# Mutating a helical minibinder against a GNAT family acetyltransferase

A glutamate projects from a helix of the target, a GNAT family N-acetyltransferase from Eubacteriales, and the starting binder gathers aromatic and aliphatic side chains around it. The surrounding site is largely acidic, broken by exposed hydrophobic residues and a few basic ones. The binder is a 77-residue miniprotein that meets this surface with two helices.

Target sequence: MKNNTIEIIEYDKKYKDEYIDLNMKWLLEYGLLEEKDEIIIQNVEREILNKNGKVYLLKKDEKIIGTVALKSSSSDTVEILKLAVDKNFKGLGLGSKLMEKAIKESYELGYKNIVLYTNSKLKAAIGLYEKLGFKKVALDDSHYEEVDIKMVYEVEKFLK

Starting binder sequence: MKKTIKEKIEELDEILDQLNNLYHTSKRLLRDIDKGEDKEKNKKLKRAVVSFYSKMVRKLTKKAYEVLEELKEEIKK

Computed backbone of the complex, before any changes:
């Protein structure tokens, strides 16, 4: 009998290939995949988890259908990155659920600011970020060729 | 600053691990793309996979040869 529950769990190494593949698929589909993406995705333990980061997964029926990561940038700033939802499960508000989890965890971890970097092609994602309270700001040096938008969220607003 | 022979061997090991990871990931992606119903989209995505991973393999292979040449110079000393 199938389990219909969708739950957010913390990253577990047994789901590493699913985490990798979910992120690679959309980056390839949009033509946004860079060498830096391959490095950070393949080496999630070294690049994120071992540097005080977090990775959360959406799990349905023993299958991973979504991801989001938190990467520490400084003592007061965290980056949300590698937000992915399986395309067969889009339109169900799951991206919003992952982003809300990431914002809540950023608050609980004591960060003051959340940043993210994205591309103007990703209109649905940008709409989601704006709806959640992210604001576009001047782009700094992101070190990615395929990034043209930086957005920021002030964590103190989470509870108000 | 000169890296030791041990450090150069470890660097080569890391490059080989990265190449193995590229092989397994690209293989999974190609297999998953074949499950799609849109044949023209499948062709486009497969081309993107081959292009990206070919570039990565070429860069890592070049780096591996550079480390090997450094090891050869150390052995001559």
């Amino acid at each position: 009998m199938k389990n219909n529950t969708i739950e957010i769990i913390e990253y577990d190494k047994k789901y590493k290939d699913e985490y990798i593949d979910l992120n690679m698929k959309w980056l390839l589909e949009y033509g946004l995949l860079e060498e830096k993406d391959e490095i950070i995705i393949q080496n999630v333990e070294r690049e994120i988890l071992n540097k005080n980061g977090k990775v959360y997964l959406l799990k349905k029926d023993e299958k991973i259908i979504g991801t989001v990561a938190l990467k520490s940038s400084s003592s007061d700033t965290v980056e949300i990155l590698k937000l992915a939802v399986d395309k067969n499960f889009k339109g169900l508000g799951l991206g919003s659920k992952l982003m809300e989890k990431a914002i809540k965890e950023s608050y609980e971890l004591g960060y003051k600011n959340i940043v993210l970097y994205t591309n103007s092609k990703l209109k649905a994602a940008i709409g989601l970020y704006e709806k959640l309270g992210f604001k576009k700001v001047a782009l700094d040096d992101s070190h990615y060729e395929e990034v043209d938008i930086k957005m920021v969220y002030e964590v103190e607003k989470f509870l108000k | 600053m000169k890296k030791t022979i041990k450090e150069k061997i470890e660097e080569l090991d890391e490059i080989l691990d990265q190449l193995n990871n590229l092989y397994h990931t690209s293989k999974r992606l190609l297999r998953d793309i074949d499950k799609g119903e849109d044949k023209e989209k499948n062709k486009k995505l497969k081309r993107a996979v081959v292009s990206f991973y070919s570039k990565m393999v070429r860069k890592l292979t070049k780096k591996a040869y550079e480390v090997l040449e450094e090891l050869k110079e150390e052995i001559k000393k």

All structures and outcomes described here are computed predictions, and none has been measured.

The glutamate is target Glu38, which initially contacts binder Leu22, Phe52, Tyr53 and Met56. Nearby, binder Arg28 pairs with target Asp17 and Asp21, and binder Lys59 with target Glu35. Each round mutates the current lead, meaning the best binder so far, and is judged against it.

## Round 1: Lys41 to Glu and Phe52 to Tyr

Upon mutation of Lys41 to Glu and Phe52 to Tyr, the complex is predicted to form far less readily. In the starting binder's second helix, Lys41 makes a salt bridge with target Glu29, and Phe52 rests against target Leu33, Glu34, Glu35 and Glu38. The variant cannot be placed reliably, so its contacts cannot show which mutation is responsible. The starting design remains the current lead.

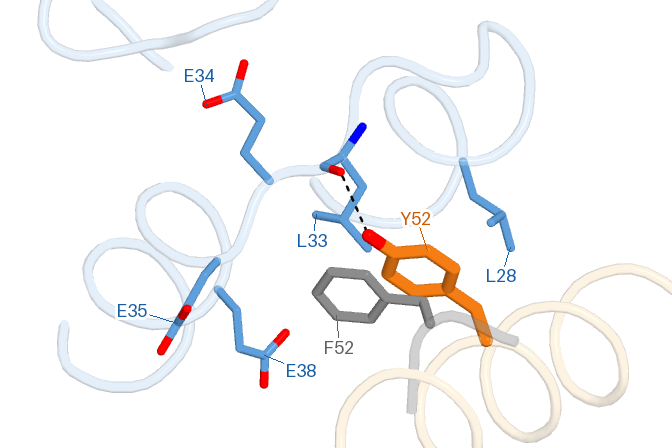
Phe52 to Tyr is shown near target Leu33, Glu35 and Glu38, with the old side chain gray, the new one orange and target residues blue. In every panel, a dashed line is a polar contact in that particular model; a bond that most other predictions lack is treated as absent in the text.

## Round 2: Leu29 to Gln and Lys41 to Leu

The variant with Leu29 to Gln and Lys41 to Leu shows a large loss of predicted affinity. On the first helix, binder Leu29 covers target Met24 and Leu28, which glutamine only grazes, while Leu41 gives up the salt bridge to target Glu29. Binder Tyr53 also loses its hydrogen bond to target Glu38. Both hydrophobic and polar losses may contribute, and neither mutation is kept.

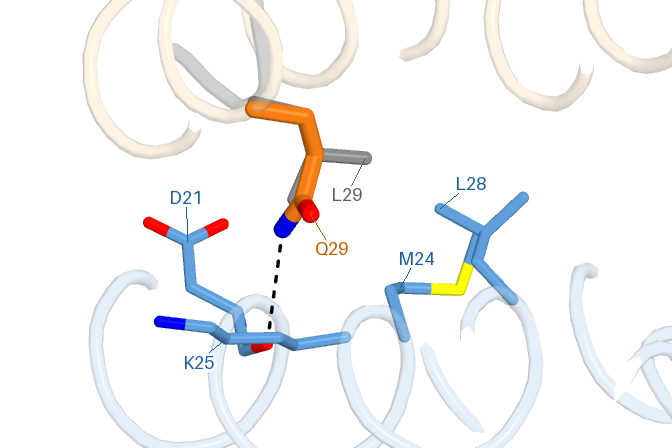
Leu29 to Gln is shown beside target Asp21, Met24, Lys25 and Leu28.

## Round 3: Ala48 to Leu and Phe52 to Tyr

The binder is altered by Ala48 to Leu and Phe52 to Tyr, and its predicted grip tightens. Where alanine scarcely reaches target Leu28, the longer Leu48 lies against target Glu29. Binder Tyr52 contacts target Leu28, Leu33 and Glu38, and adds a hydrogen bond to Glu38 that the phenylalanine ring cannot supply. Either mutation may help, although round 1 shows that tyrosine does not ensure a gain. This variant becomes the current lead.

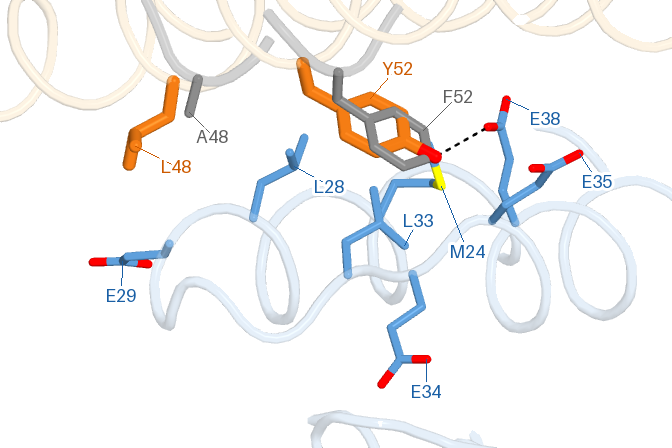
Phe52 to Tyr and Ala48 to Leu are shown with target Leu28, Glu29, Leu33 and Glu38.

## Round 4: Lys41 to Leu and Tyr52 to Met

With Lys41 to Leu and Tyr52 to Met, the binder is expected to bind far less avidly than the current lead. Binder Lys41 only brushes target Lys87 in the lead, whereas Tyr52 is closely engaged. Losing its ring and hydroxyl is a plausible cause, but no dependable model of the complex emerges to support this. The lead is unchanged.

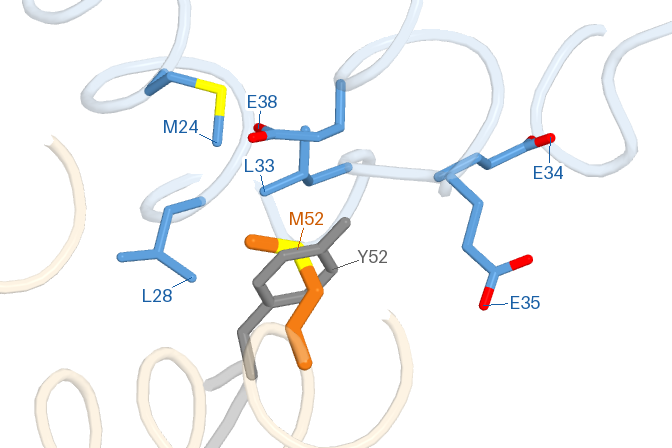
Tyr52 to Met is shown among target Leu28, Leu33, Glu35 and Glu38.

## Round 5: Leu22 to Tyr and Leu48 to Ile

Upon mutation of Leu22 to Tyr and Leu48 to Ile, the modelled complex forms far less readily. Binder Tyr22 reaches target Glu38, and the side chain at 48 shifts from target Glu29 to Leu28. Meanwhile, binder Gln18 loses target Glu35 and Ile39, and binder Thr25 leaves target Ile20. The new shapes may unsettle the first helix, and both are discarded.

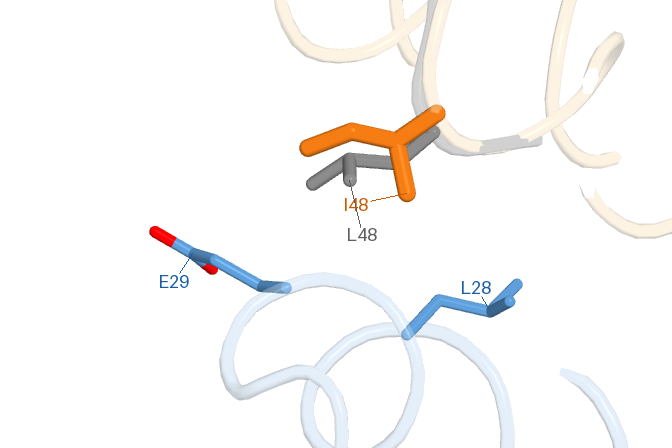
Leu48 to Ile is shown beside target Leu28 and Glu29.

## Round 6: Asp32 to Gln and Val49 to Pro

Combining Asp32 to Gln with Val49 to Pro brings a large loss of predicted affinity. Binder Gln32 replaces a like-charge approach to target Asp21 with a hydrogen bond, and Pro49, like valine, only skims target Leu28. Proline lacks the backbone amide hydrogen that a helix needs, so distortion may outweigh the new bond. Binder Gln18 and Thr25 lose the same contacts as in round 5, and the lead stands.

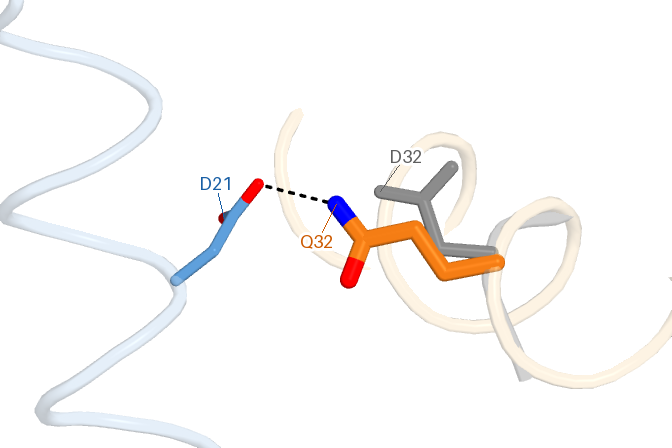
Asp32 to Gln is shown with target Asp21.

## Round 7: Lys59 to Arg and Leu60 to Asn

The binder is altered by Lys59 to Arg and Leu60 to Asn, which greatly loosens its predicted grip. Arginine preserves the salt bridge to target Glu35, and binder position 60 stays marginal, so local contacts do not explain the result. Binder Gln18 and Thr25 again lose contacts, suggesting a wider adjustment. Neither mutation is carried forward.

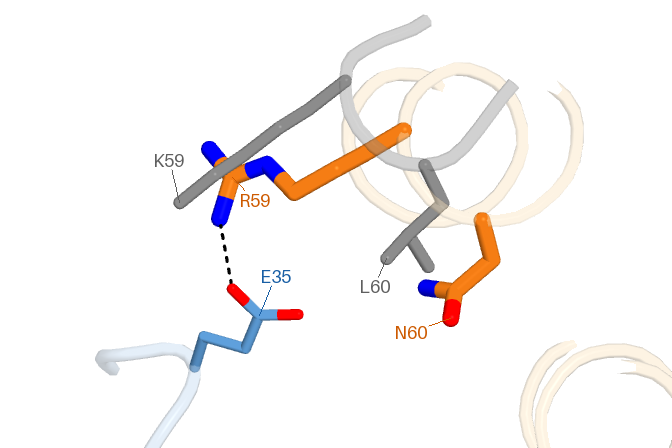
Lys59 to Arg and Leu60 to Asn are shown near target Glu35.

## Round 8: Leu29 to Ile and Leu60 to Tyr

With Leu29 to Ile and Leu60 to Tyr, the binder is expected to bind about as avidly as the current lead. Binder Ile29 keeps leucine's contact with target Asp21 and adds Met24 and Lys25. Binder Tyr60 lies against target Glu35 and Glu38, hydrogen bonding to the latter. The loss of the bond from binder Gln18 to target Glu35 may offset these additions, and the lead is retained.

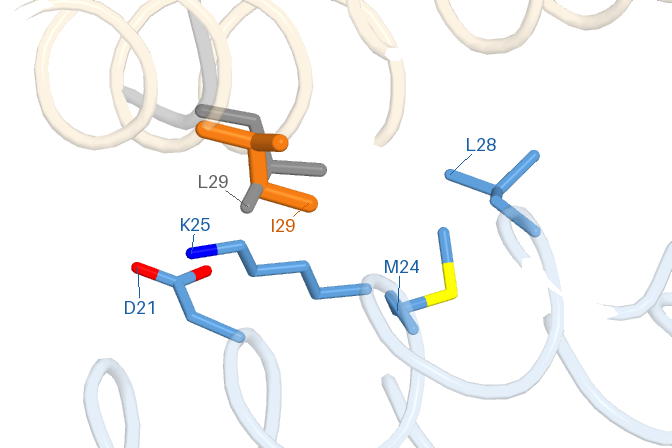
Leu29 to Ile is shown with target Asp21, Met24, Lys25 and Leu28.

## Round 9: Leu22 to Tyr and Lys59 to Asp

Upon mutation of Leu22 to Tyr and Lys59 to Asp, the complex is predicted to form far less readily. Aspartate puts a negative charge where lysine pairs with target Glu35, and tyrosine adds bulk near target Glu38. Repulsion and crowding are only inferences, since the variant finds no convincing placement. Both mutations are dropped.

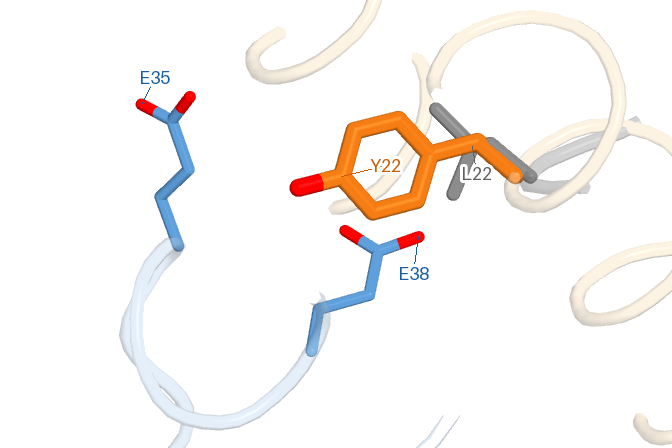
Leu22 to Tyr is shown near target Glu35 and Glu38, with the variant laid onto the earlier design's pose.

## Round 10: Gln18 to Arg and Asn21 to Asp

The variant with Gln18 to Arg and Asn21 to Asp gains predicted affinity. Binder Arg18 keeps glutamine's contact with target Ile39 and exchanges a hydrogen bond to target Glu35 for salt bridges to Glu35 and Glu38. Binder Asp21 rests on target Gln42, as asparagine does. A long, positive side chain suits this acidic patch and is the likelier contributor, though neither mutation is tested alone. Both enter the current lead.

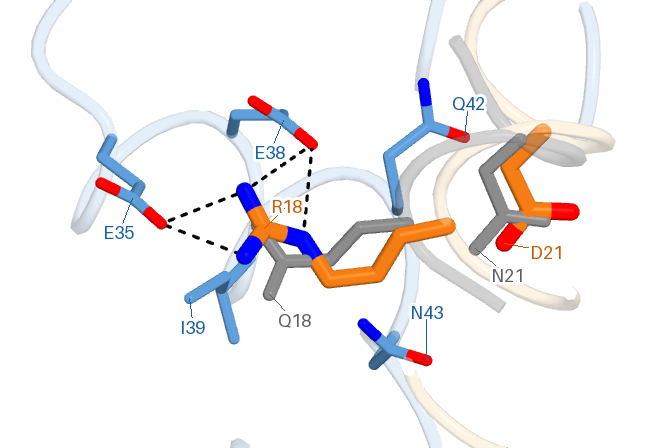
Gln18 to Arg and Asn21 to Asp are shown with target Glu35, Glu38, Ile39 and Gln42.

## Round 11: Leu48 to Gln and Met56 to Leu

The binder is altered by Leu48 to Gln and Met56 to Leu, and its modelled grip loosens. Binder Gln48 adds hydrogen bonds to the backbone of target Leu28 and Glu29, and Leu56 touches target Glu38 as well as Glu35. However, binder Tyr52 loses its hydrogen bond to target Glu38. That loss, with the cost of stripping water from glutamine, may outweigh the additions. The lead is unchanged.

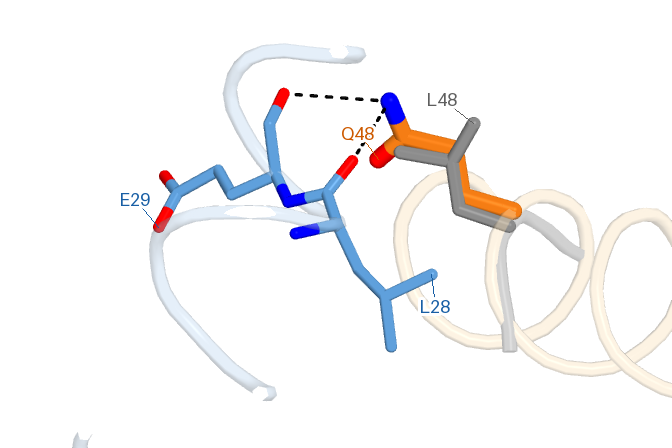
Leu48 to Gln is shown beside target Leu28 and Glu29.

## Round 12: Leu22 to Ala and Ser51 to Asn

With Leu22 to Ala and Ser51 to Asn, the binder is expected to bind far less avidly than the current lead. Alanine loses leucine's contact with target Glu38, which Asn51, replacing an unengaged serine, hardly reaches. The binder also adopts a different pose, suggesting that Leu22 helps to seat it. The variant is set aside.

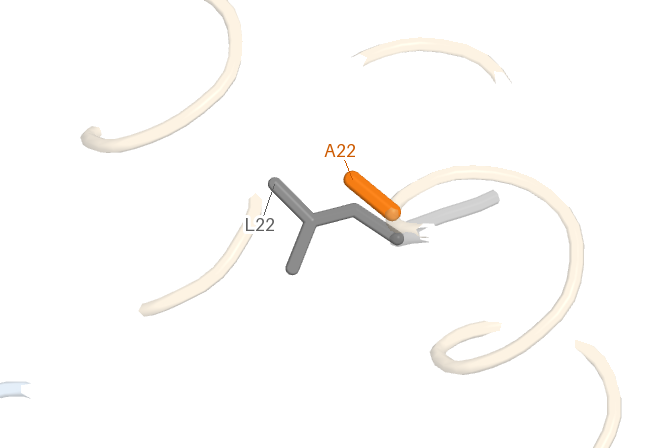
Leu22 to Ala is shown with the old binder laid onto the new pose and no target residue close enough to draw.

## Round 13: Arg28 to Lys and Asp32 to Lys

Upon mutation of Arg28 to Lys and Asp32 to Lys, the computed complex forms far less readily. In the lead, binder Arg28 bridges target Asp17 and Asp21, and binder Asp32 pairs with target Lys25. The variant sits differently and makes none of these salt bridges. The placement of charge appears to matter more than a net increase in positive charge, and the lead stands.

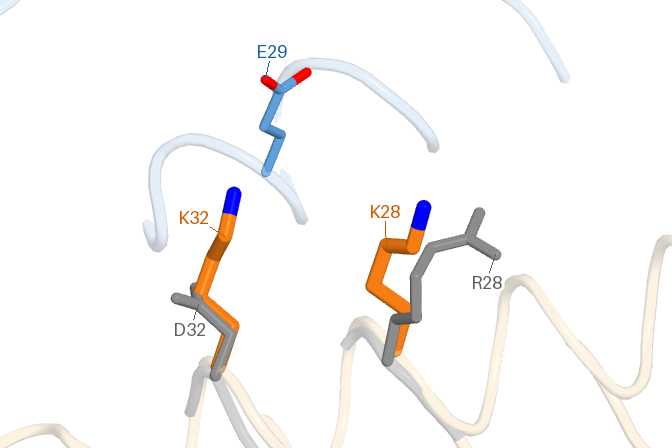
Arg28 to Lys and Asp32 to Lys are shown with target Glu29, the old binder laid onto the new pose.

## Round 14: Leu29 to Ser and Leu45 to Lys

Pairing Leu29 to Ser with Leu45 to Lys gives a large loss of predicted affinity. In the lead, Leu29 lies against target Asp21, and Leu45 against target Lys25 and Glu29. In a changed pose, binder Ser29 bonds to the backbone of target Leu28, while binder Lys45 reaches the backbone of target Gly31 and pairs with target Glu146. These polar contacts seem a poor substitute for leucine packing, and neither mutation is kept.

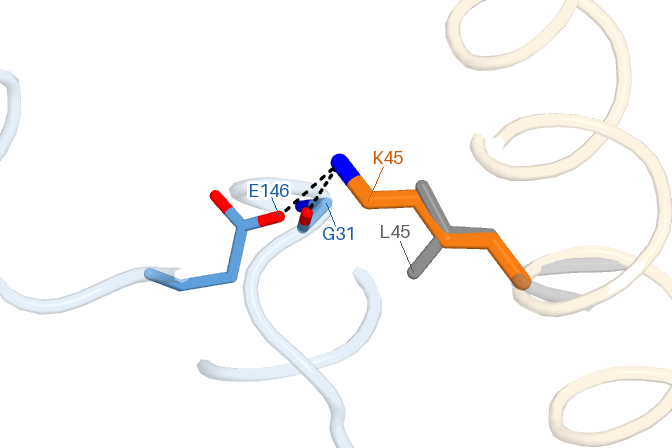
Leu45 to Lys is shown with target Gly31 and Glu146, the old binder laid onto the new pose.

## Round 15: Leu22 to Phe and Val49 to Ile

The binder is altered by Leu22 to Phe and Val49 to Ile, loosening its predicted grip. Neither larger side chain finds a new partner: Phe22 still meets target Glu38, and Ile49 still only grazes target Leu28. Binder Thr25 leaves target Ile20 and Met24, and binder Tyr52 loses its hydrogen bond, perhaps because the added bulk displaces them. The lead is retained.

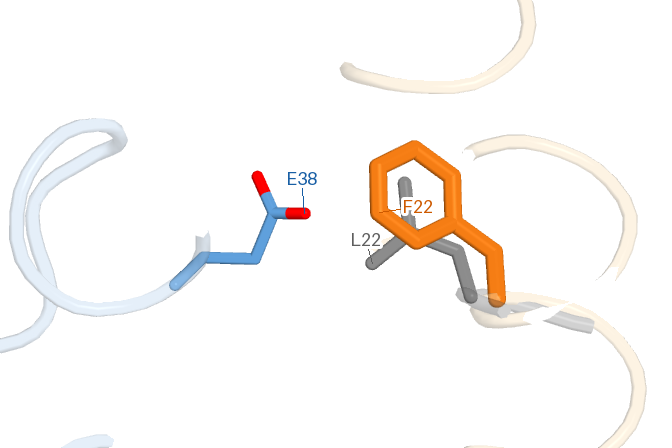
Leu22 to Phe is shown against target Glu38.

## Round 16: Leu29 to Lys and Met56 to His

With Leu29 to Lys and Met56 to His, the binder is expected to bind far less avidly than the current lead. The original side chains lie against target Asp21 and Glu35, respectively. Although lysine and histidine could in principle pair with these acids, no reliable arrangement is found. Nonpolar packing may suit these positions better, and both mutations are discarded.

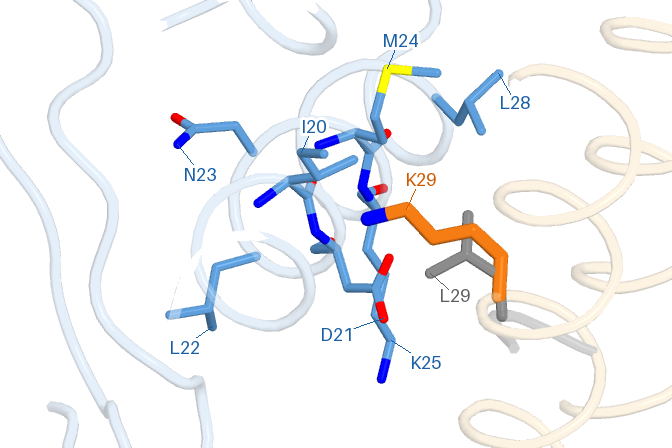
Leu29 to Lys is shown near target Asp21, Met24, Lys25 and Leu28, with the variant laid onto the earlier design's pose.

## Round 17: Arg28 to Ala and Asp32 to Met

Upon mutation of Arg28 to Ala and Asp32 to Met, the complex is predicted to form far less readily. Alanine abandons the salt bridges to target Asp17 and Asp21. Binder Met32 gives up the pairing with target Lys25 and covers those aspartates without balancing their charge, while binder Glu14 loses its bridge to target Arg46. As in round 13, lost charge pairing is a likely cause, and the lead stands.

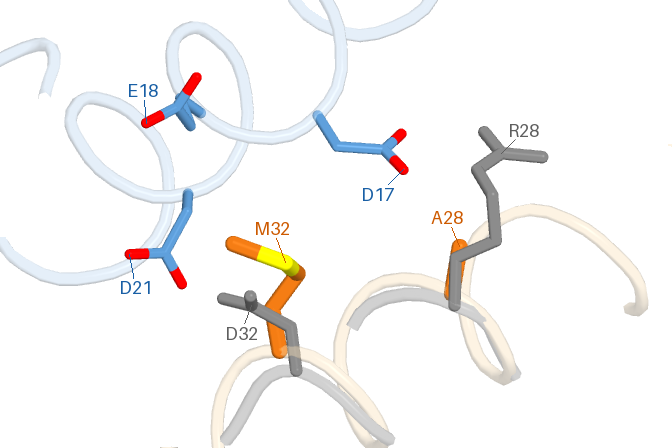
Arg28 to Ala and Asp32 to Met are shown with target Asp17, Glu18 and Asp21, the old binder laid onto the new pose.

## Round 18: Glu14 to Trp and Leu29 to Phe

The variant with Glu14 to Trp and Leu29 to Phe loses predicted affinity. Binder Trp14 trades the salt bridge with target Arg46 for packing against target Ile39, Asn43 and Arg46. Binder Phe29 meets target Lys25 and Leu28 instead of Asp21. Binder Thr25 and Leu48 lose target Ile20 and Glu29, respectively, so the rings may disturb more than they add. Neither is kept.

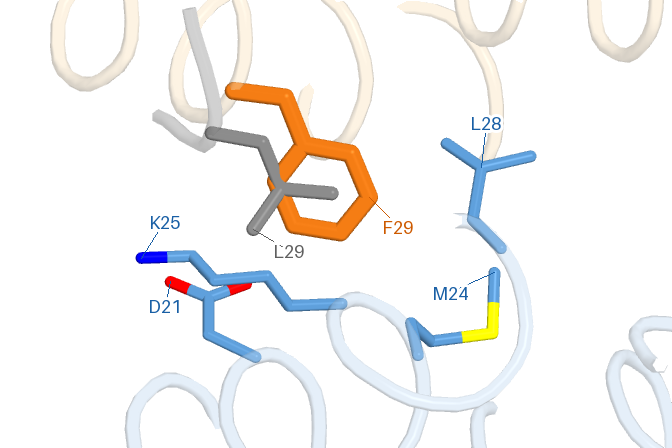
Leu29 to Phe is shown with target Asp21, Met24, Lys25 and Leu28.

## Round 19: Glu40 to Asp and Lys41 to Glu

The binder is altered by Glu40 to Asp and Lys41 to Glu, and its predicted grip stays about as it was. Binder position 40 makes no lasting contact either way, while Glu41 turns a salt bridge with target Glu29 into a like-charge approach. That bridge therefore seems dispensable here, which cautions against blaming round 1 on charge reversal alone. The lead is unchanged.

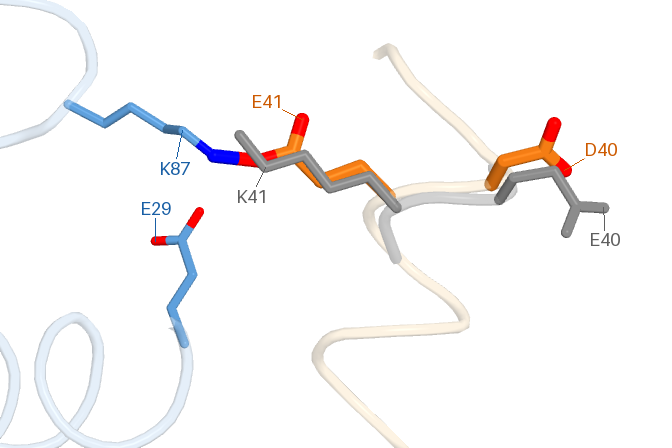
Lys41 to Glu and Glu40 to Asp are shown near target Glu29 and Lys87.

## The design with Gln18 to Arg, Asn21 to Asp, Ala48 to Leu and Phe52 to Tyr

The best design overall comes from round 10 and includes the mutations of round 3. It is predicted to bind far better than the starting design, with a confidently modelled interface.

Final binder sequence: MKKTIKEKIEELDEILDRLNDLYHTSKRLLRDIDKGEDKEKNKKLKRLVVSYYSKMVRKLTKKAYEVLEELKEEIKK

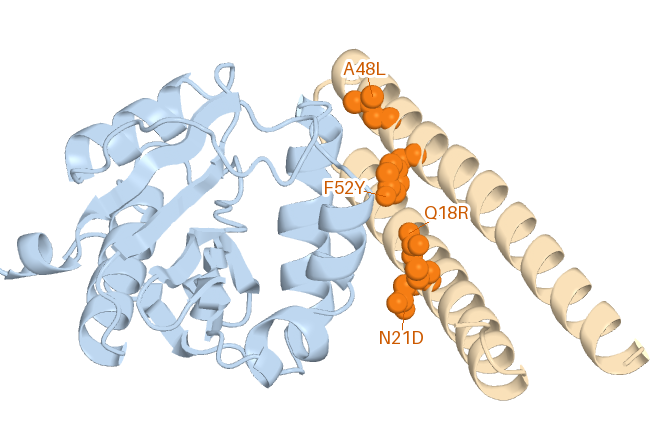
The whole final complex is shown with the target pale blue, the binder pale orange and the side chains that differ from the start as orange spheres.

## What the predictions favor

On the binder's first helix, the predictions favor charges matched to local partners: Arg18 for target Glu35 and Glu38, Arg28 for target Asp17 and Asp21, and acids at 14 and 32 for target Arg46 and Lys25. Between them, binder Thr25 bonds to target Gln42, and positions 22 and 29 suit medium-sized aliphatic side chains.

On the second helix, they favor a tyrosine at 52 that covers target Leu28 and Leu33 while bonding to Glu38. It is supported by nonpolar binder residues Leu45, Leu48 and Met56, and by Lys59 facing target Glu35. Binder positions 40 and 41 appear more tolerant in the final design.

The predictions disfavor variants with proline within the second helix, alanine or aromatic rings at 22, polar residues at 29, or broken charge pairs at 28 and 32. Because the mutations come in pairs, these preferences remain inferences. Across the series, a new contact seldom improves predicted binding when it comes with a changed pose or the loss of established polar contacts.